An isoleucine on a surface loop sits at the heart of this site, offering a patch of hydrocarbon between a polar stretch of chain and a nearby helix. The target is an acetyltransferase, N-acetylglutamate synthase from Cyanophyceae, possibly a single domain of it, and the binder is an 80-residue helical miniprotein. Every structure and outcome here is a model's prediction, plausible at best and never measured.

Target sequence: MLLSKFSPSPAFSHPLKICLGFSQGTIPSPTEVQQVQALFEQGTFWAQGRDLAGLTQAILASDVVVTAWNGAKLIGMARALSDRVYRATVWDVVVLPQYRGQGLGKQLVQTLLETPELKRVERIYLMTTHHQAFYERFGFQTNSTTTMVLIQSTKLSH

Starting binder: SSSLVAGLSYAVRRKVVKKLRSDLADRQRRSGGRMSPRARAIFDRLRRLVRRAYESGDYDEAVVERLLELLWELNAEEAQ

Computed backbone of the complex, before any changes:
């Protein structure tokens, strides 16, 4: 679904900026982790209540993080885990609601897929409930359901 | 506080050191000739300490926290 046609555009107060990692490298500042937390709280229904320690761990464990910025404001993110050869998974593709429908999600995913960490990987996986058509534009295909999940409620809180 | 490191697993602290090595190499390629004398001094010290941590396998929280403090000092110097 497209966001409102009346979203501010090109009302980005600054040029859109895509970073591999964060503003000054692959390690976020403490303030930048706070912005990631705010991004997930405002931009997802499934990532509420993630604390700063857990987010820091997940970000730093990721092999690639891509971020999108309007000036100093974090407005989008994507991350991936990869063995660089056979398997990778894409996680946490998020765009703030007021910035959706303007190609930002495409830029995040395209940048992620073109990195050395992902570009030659045999199979790249992700999970989505509502955005299959979006990902099909990058060559993702709906998979036959052979996936198994173990849900561990205490580990999901930390 | 600079408790970004607090609670990180050993494996992630090791990744932080590897990320630092890569980030510092990238900075050298992008701007090595344009660093101020103060930024160069911080960069060189950080690079030596990262190398020492990597070679010794010492990824203790205190070691990694010190590396990140130097990184923030370098970042602040380069932002001027």
């Amino acid at each position: 679904m497209l966001l409102s046609k009346f979203s501010p555009s090109p009302a980005f107060s600054h040029p859109l900026k895509i970073c591999l990692g964060f503003s000054q490298g692959t390690i976020p500042s403490p303030t930048e982790v706070q912005q990631v937390q705010a991004l997930f709280e405002q931009g997802t229904f499934w990532a509420q209540g993630r604390d700063l320690a857990g987010l820091t761990q997940a970000i730093l464990a990721s092999d690639v993080v891509v971020t999108a910025w309007n000036g100093a404001k974090l407005i989008g993110m994507a991350r991936a885990l990869s063995d660089r050869v056979y398997r990778a998974t894409v996680w946490d593709v998020v765009v703030l609601p007021q910035y959706r429908g303007q190609g930002l999600g495409k830029q995040l995913v395209q940048t992620l897929l073109e990195t050395p960490e992902l570009k030659r990987v045999e199979r790249i996986y992700l999970m989505t409930t509502h955005h299959q058509a979006f990902y099909e534009r990058f060559g993702f295909q709906t998979n036959s359901t052979t996936t198994m999940v173990l849900i561990q409620s205490t580990k999901l809180s930390h | 506080s600079s408790s970004l490191v607090a609670g990180l697993s050993y494996a992630v602290r090791r990744k932080v050191v590897k990320k630092l090595r890569s980030d510092l190499a990238d900075r050298q390629r992008r701007s090595g000739g344009r660093m101020s004398p103060r930024a160069r001094a911080i960069f060189d010290r950080l690079r030596r300490l990262v190398r020492r941590a990597y070679e010794s396998g010492d990824y203790d929280e205190a070691v990694v926290e010190r590396l990140l403090e130097l990184l923030w000092e370098l970042n602040a110097e380069e932002a001027q």

That isoleucine is Ile27, in the target's loop running from Gln24 toward Pro30. The neighbouring helix supplies Thr56, Gln57, Leu60 and Ala61, followed by Ser62 and Asp63. The binder's opening loop lies against this helix, its first helix spans both parts of the site, and its third helix meets the target's loop. Every swap is in the binder, and each round is compared with the template, the best design so far.

## Round 1: positions 9, 12 and 23

Serine 9 goes to aspartate, valine 12 to lysine and aspartate 23 to serine. The modelled interface deteriorates sharply, leaving no reliable placement for the binder.

In the template, Ser9 hydrogen-bonds to the target's Gln57, Val12 rests on Gln57, Leu60 and Ala61, and Asp23 bonds to Thr26. A charged lysine probably suits that largely nonpolar patch poorly, and serine may be too short for Thr26.

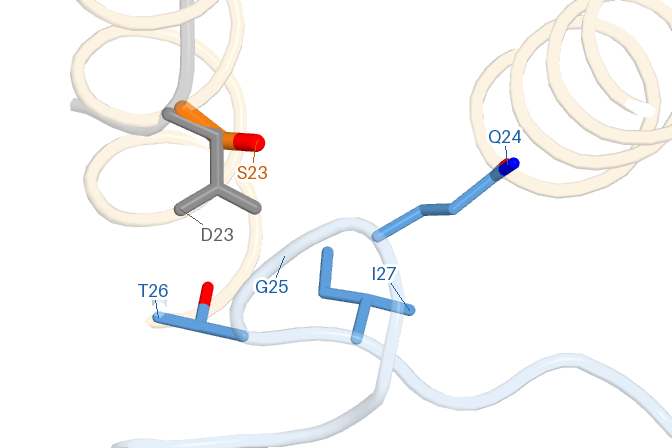
Aspartate 23 to serine beside target Gln24 to Ile27, with the old side chain gray, the new one orange and target residues blue. Only one of the repeated predictions is pictured each time, with dashes for its possible hydrogen bonds; a bond that most other predictions lack is treated as absent in the text.

## Round 2: positions 4 and 20

With leucine 4 changed to isoleucine and leucine 20 to alanine, the modelled interface holds about level. The template stays.

Ile4 leans on the target's Thr56 as leucine did, while little Ala20 only grazes Ile27. Binder Leu8 also loses Thr56, and Ser9 drops a hydrogen bond to Gln57. Full contact from position 20 appears dispensable.

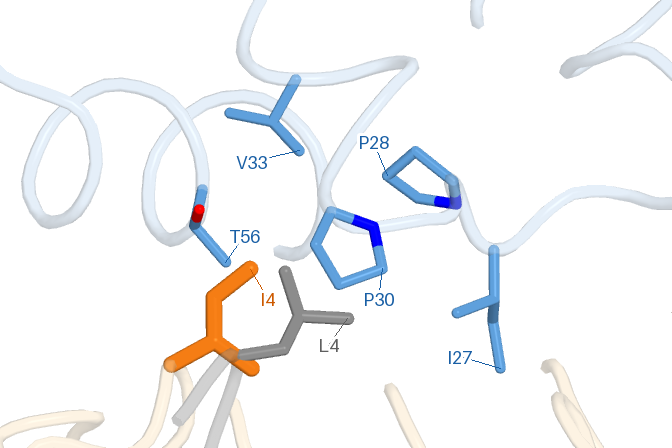
Leucine 4 to isoleucine near target Pro28, Pro30 and Thr56.

## Round 3: positions 8, 12 and 15

Leucine 8 becomes isoleucine, valine 12 phenylalanine and lysine 15 glutamate, and the modelled interface deteriorates badly.

Ile8 merely brushes the target helix that leucine lay against. Phe12 keeps Gln57 and Ala61 but misses Leu60, and Ser9's hydrogen bonds disappear. Glu15 gives up lysine's bond to the target's Ala61 backbone and its salt bridge with Asp63, an acid likely to repel glutamate.

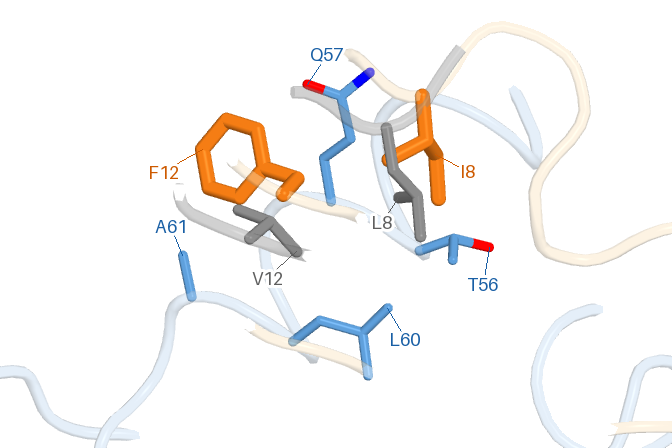
Valine 12 to phenylalanine and leucine 8 to isoleucine by target Thr56, Gln57, Leu60 and Ala61.

## Round 4: positions 4 and 72

The swaps are leucine 4 to methionine and tryptophan 72 to phenylalanine. The modelled interface improves, and both enter the template.

Leu4 touched only the target's Thr56, whereas the longer, flexible Met4 also reaches Pro28 and Pro30. Phe72 covers Ser29 and Pro30 as tryptophan did. Added nonpolar contact with the prolines may explain the gain, though neither swap is tested alone. It comes despite Leu8 leaving Thr56 and Leu60, and Ser9 losing its backbone bond to Gln57.

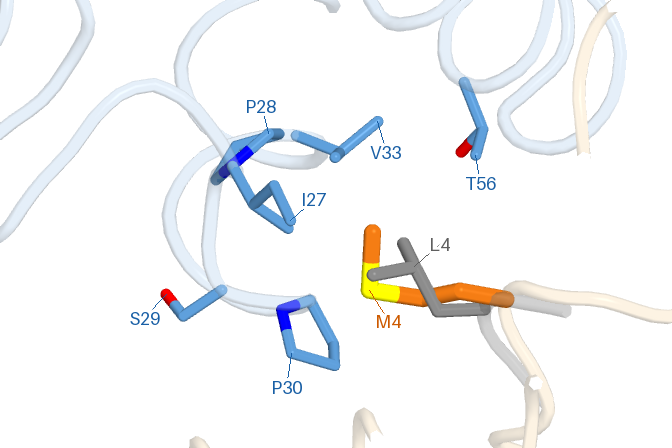
Leucine 4 to methionine among target Pro28, Pro30 and Thr56.

## Round 5: positions 68 and 71

Changing leucine 68 to asparagine and leucine 71 to alanine makes the modelled interface deteriorate steeply.

Both leucines pressed against the target's Ile27. Polar Asn68 hardly reaches it, Ala71 falls out of contact, and binder Phe72 slips off Pro30. Binder Lys18 also ends up near the like-charged target Arg84. Stripping Ile27 of its hydrophobic cover is the likeliest cause.

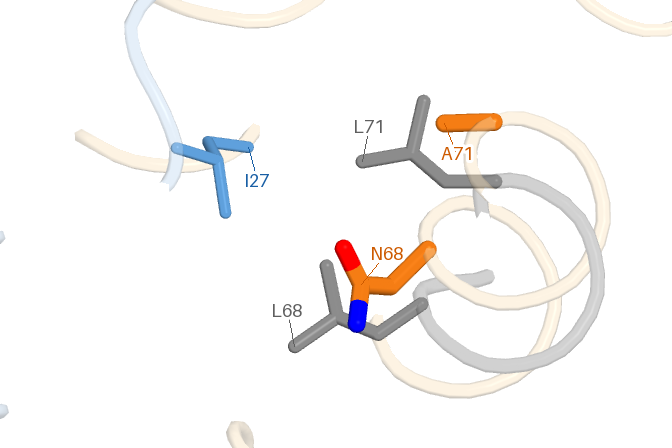
Leucine 68 to asparagine and leucine 71 to alanine around target Ile27.

## Round 6: positions 8, 16 and 75

Next come leucine 8 to glutamine, valine 16 to glutamate and asparagine 75 to methionine. The modelled interface deteriorates so far that the binder's position becomes uncertain.

In the template, Leu8 touches the target's Gln57, Val16 touches Leu60 and Asn75 touches Gln24. Glu16 is a natural suspect, since burying a carboxylate against leucine is costly, but the other swaps may contribute.

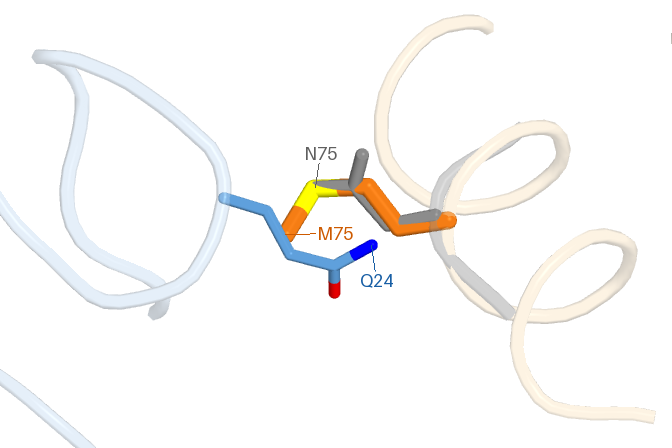
Asparagine 75 to methionine by target Gln24, with the variant overlaid on the earlier design's pose.

## Round 7: positions 19, 71 and 72

Lysine 19 turns into glutamate, leucine 71 into valine and phenylalanine 72 into glutamine. A severe deterioration of the modelled interface follows, with no trustworthy pose.

Lys19 had laid its hydrocarbon stem along the target's Ile27 and Leu60 while hydrogen-bonding to the Ser62 backbone. Glutamate cannot donate that bond. Valine offers Ile27 less reach, and glutamine offers Pro30 no ring, so each swap plausibly costs something.

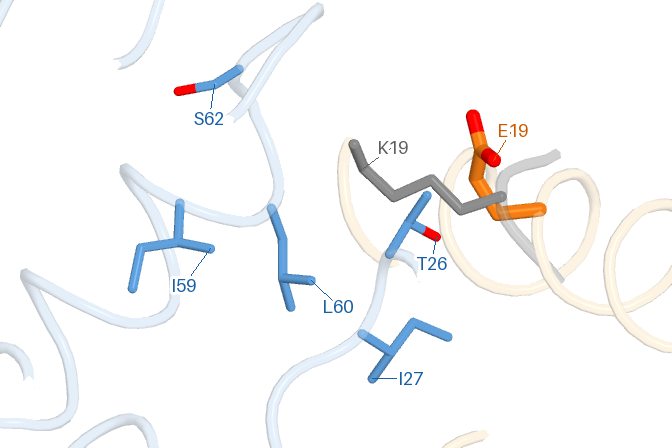
Lysine 19 to glutamate near target Ile27, Leu60 and Ser62.

## Round 8: positions 8 and 9

When leucine 8 changes to histidine and serine 9 to asparagine, the modelled interface deteriorates heavily.

Leu8 rested on the target's Gln57 and Ser9 just skimmed it, while neither replacement keeps a lasting contact. Such small losses hardly explain so large a fall. The swaps might disturb the shape of the binder's opening loop.

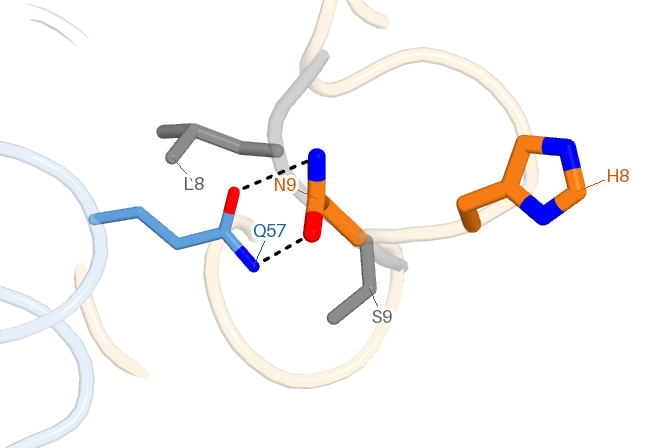
Leucine 8 to histidine and serine 9 to asparagine by target Gln57, with the old binder overlaid on the new pose.

## Round 9: positions 19, 23 and 75

This round takes lysine 19 to leucine, aspartate 23 to glutamine and asparagine 75 to aspartate. The modelled interface deteriorates greatly.

Leu19 touches the target's Thr26 and Ile27 but loses Leu60 and the Ser62 bond. Gln23 forfeits aspartate's hydrogen bonds to Thr26, Asp75 drifts from Gln24, and binder Lys15 loses its salt bridge to Asp63. Ser9 regains its bonds to Gln57, apparently too little compensation for the polar contacts lost along the first helix.

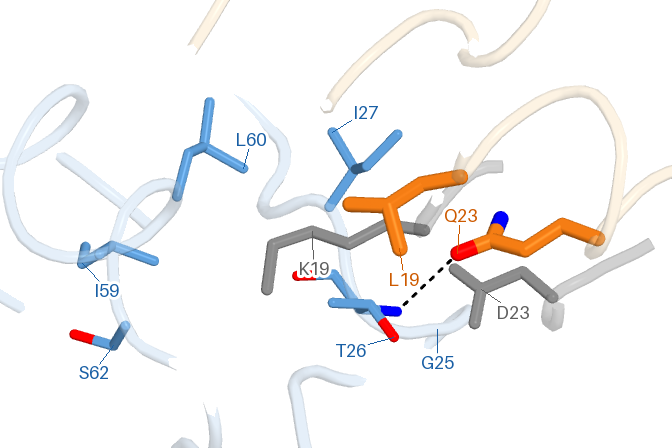
Lysine 19 to leucine and aspartate 23 to glutamine near target Thr26, Ile27, Leu60 and Ser62.

## Round 10: positions 23 and 27

Aspartate 23 is swapped to asparagine and the binder's arginine 27 to phenylalanine. The modelled interface deteriorates by a wide margin.

Asn23 still hydrogen-bonds to the backbone and side chain of the target's Thr26, but no longer fits closely against Gly25 and Thr26. Phe27 cannot reproduce arginine's bond to the Gln24 backbone. The lost charges or an exposed ring could matter, though the contacts do not settle it.

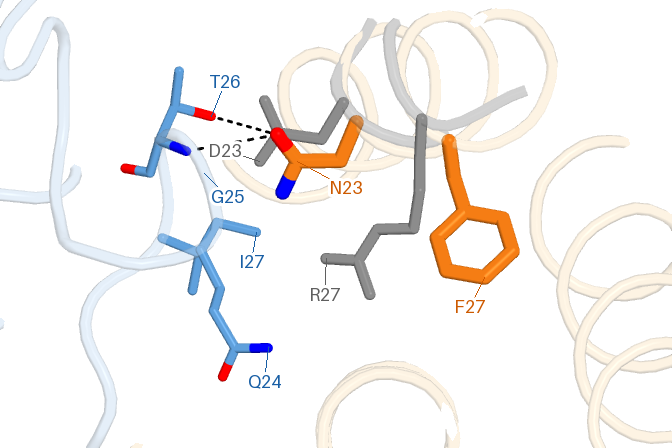
Aspartate 23 to asparagine and arginine 27 to phenylalanine along target Gln24 to Ile27.

## Round 11: positions 8, 15 and 20

Leucine 8 to isoleucine, lysine 15 to histidine and leucine 20 to aspartate together bring a drastic deterioration of the modelled interface. No dependable pose emerges.

Histidine is shorter than lysine and mostly uncharged, a poor partner for the target's Asp63. Position 20 accepted alanine earlier, but aspartate would put a charge beside Ile27, which is probably harder to tolerate than a gap.

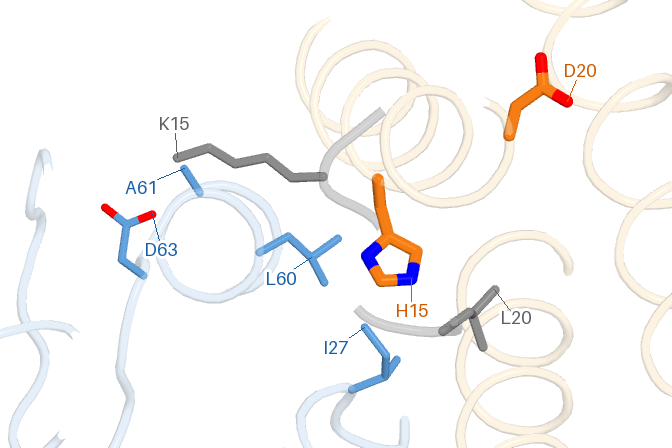
Lysine 15 to histidine and leucine 20 to aspartate near target Ile27, Ala61 and Asp63.

## Round 12: positions 4, 8 and 71

Here methionine 4 becomes tryptophan, leucine 8 serine and leucine 71 valine. Under these swaps the modelled interface deteriorates markedly.

Bulky Trp4 abandons the target's prolines for Ala53, Thr56 and Leu60, and Ser8 scarcely meets Gln57. Both Val71 and binder Leu68 lose Ile27, although Phe72 now touches it, and Val12 leaves Leu60. The binder seems to shift into a poorer fit.

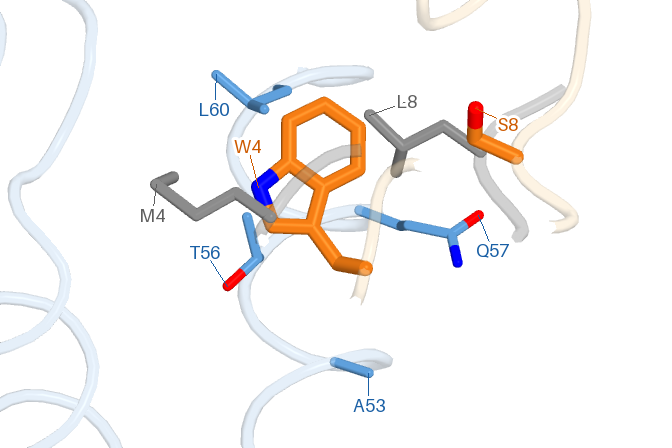
Methionine 4 to tryptophan and leucine 8 to serine by target Ala53, Thr56, Gln57 and Leu60, with the old binder overlaid on the new pose.

## Round 13: positions 4 and 75

After methionine 4 goes to serine and asparagine 75 to aspartate, the modelled interface deteriorates.

Ser4 keeps the target's Thr56 but cannot reach Pro28 or Pro30. Asp75 lies against Gln24 as asparagine did. The missing proline contacts echo round 4 in reverse, although the new negative charge may share the blame.

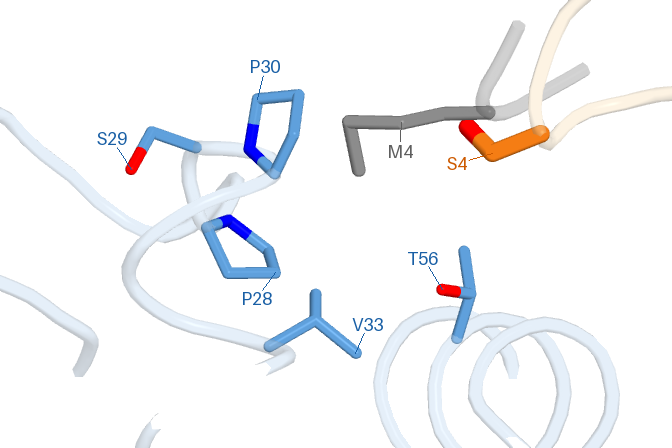
Methionine 4 to serine near target Pro28, Pro30 and Thr56.

## Round 14: positions 54, 70 and 75

Tyrosine 54 changes to glutamate, leucine 70 to isoleucine and asparagine 75 to arginine. The modelled interface improves, and all three swaps join the template.

Asn75 simply rested against the target's Gln24. Arg75 keeps that contact and hydrogen-bonds to the backbone at Gln24 and Ile27, a good use of a long donor beside a loop's free carbonyls. It is the likeliest source of the gain. Positions 54 and 70 make no persistent target contact before or after, but could act through the binder's fold.

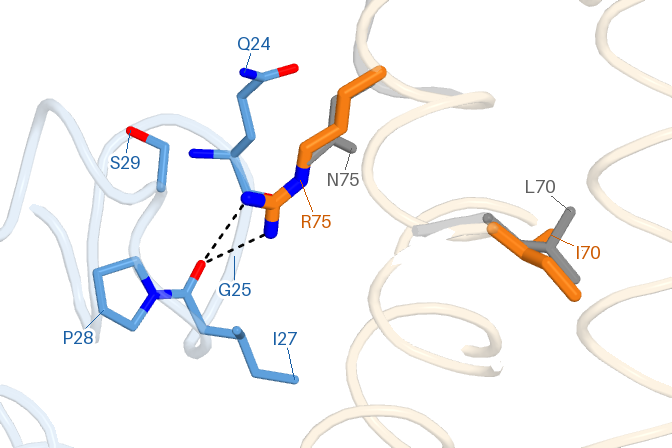
Asparagine 75 to arginine and leucine 70 to isoleucine, shown with target Gln24, Gly25 and Ile27 to Ser29.

## Round 15: positions 9, 22 and 27

Serine 9 to threonine, serine 22 to aspartate and arginine 27 to lysine leave the modelled interface essentially unchanged, so the template stands.

Thr9 restores hydrogen bonds to the target's Gln57, and binder Leu8 and Val12 gain contacts on the same helix, to no evident benefit. Binder positions 22 and 27 stay clear of the target, Arg27 having already lost its Gln24 bond in the template.

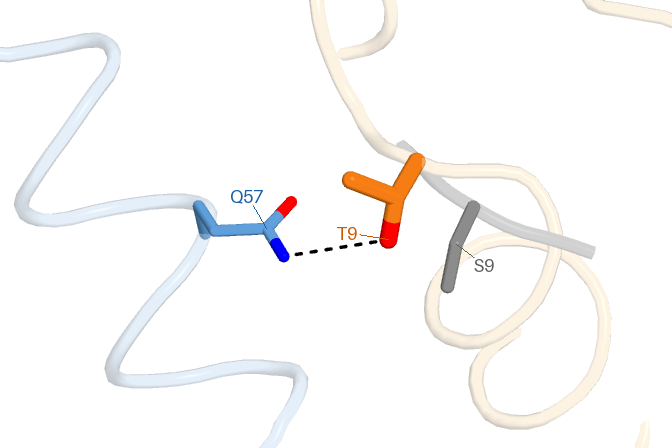
Serine 9 to threonine beside target Gln57.

## Round 16: positions 8 and 72

With leucine 8 swapped to methionine and phenylalanine 72 to leucine, the modelled interface deteriorates.

Met8 keeps the target's Gln57 and adds Leu60. Leu72, however, loses Ser29 and only skims Pro30, while binder Met4 lets go of Pro28. Aromatic rings stack well on proline, which may be why tryptophan and phenylalanine hold this contact and leucine does not.

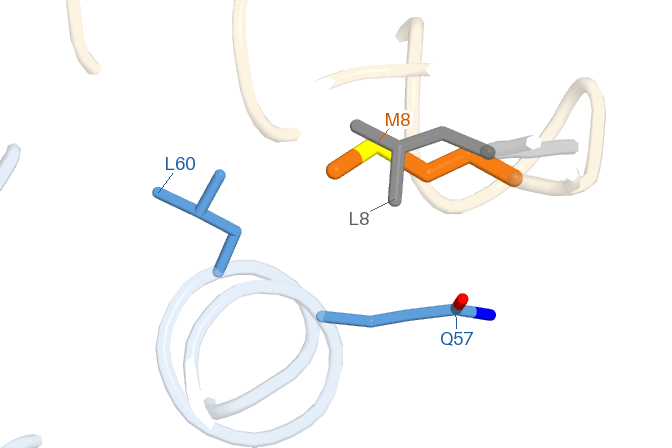
Leucine 8 to methionine by target Gln57 and Leu60.

## Round 17: positions 19 and 20

Lysine 19 becomes valine and leucine 20 methionine, and the modelled interface deteriorates.

Met20 touches the target's Ile27 just as leucine did. Val19 retains Thr26 and Ile27 but loses Leu60 and the Ser62 bond, much as in round 9. Binder Arg75 also drops its bond to Gln24, while Leu8 and Ser9 gain contacts. Hydrocarbon alone seems unable to replace lysine here.

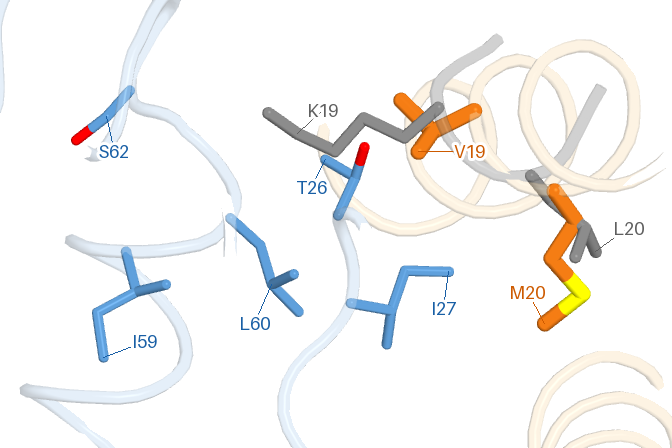
Lysine 19 to valine and leucine 20 to methionine near target Thr26, Ile27, Leu60 and Ser62.

## What this target wants

The best design comes from round 14 and carries Met4, Glu54, Ile70, Phe72 and Arg75. Its modelled interface improves on the start and is predicted with confidence.

Final binder: SSSMVAGLSYAVRRKVVKKLRSDLADRQRRSGGRMSPRARAIFDRLRRLVRRAEESGDYDEAVVERLLEILFELRAEEAQ

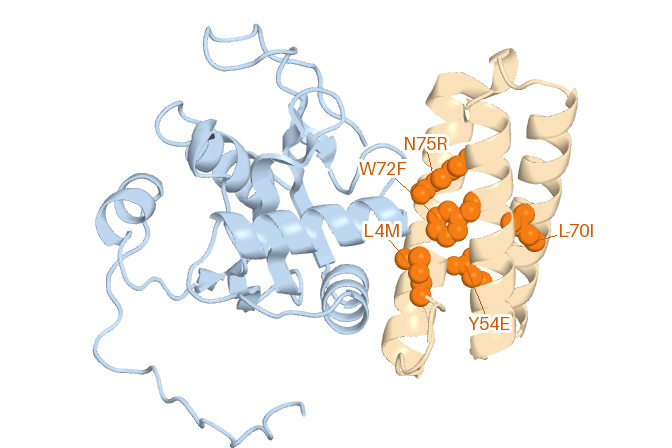
The final complex, with the target pale blue, the binder pale orange and side chains that differ from the start as orange spheres.

Because the swaps came in groups, each position's role is an inference. The predictions favor a hydrophobic core, with binder Leu68 and Leu71 covering the target's Ile27, and Val12 and Val16 against Leu60. Position 20 can be as small as alanine. For the target's prolines, they favor a flexible methionine at binder position 4 and an aromatic ring at 72.

Around that core, they favor polar side chains with the right reach: binder Lys15 for the target's Ala61 and Asp63, Lys19 for the Ser62 backbone, Asp23 for Thr26, and Arg75 for the backbone of Gln24 and Ile27. Leucine remains the safest choice at 8, while extra bonds to Gln57 bring little predicted return.

The models argue against putting charges beside the target's Ile27 or Leu60, shrinking the leucines at binder positions 68 and 71, and replacing Lys15, Lys19 or Asp23, even with a close relative.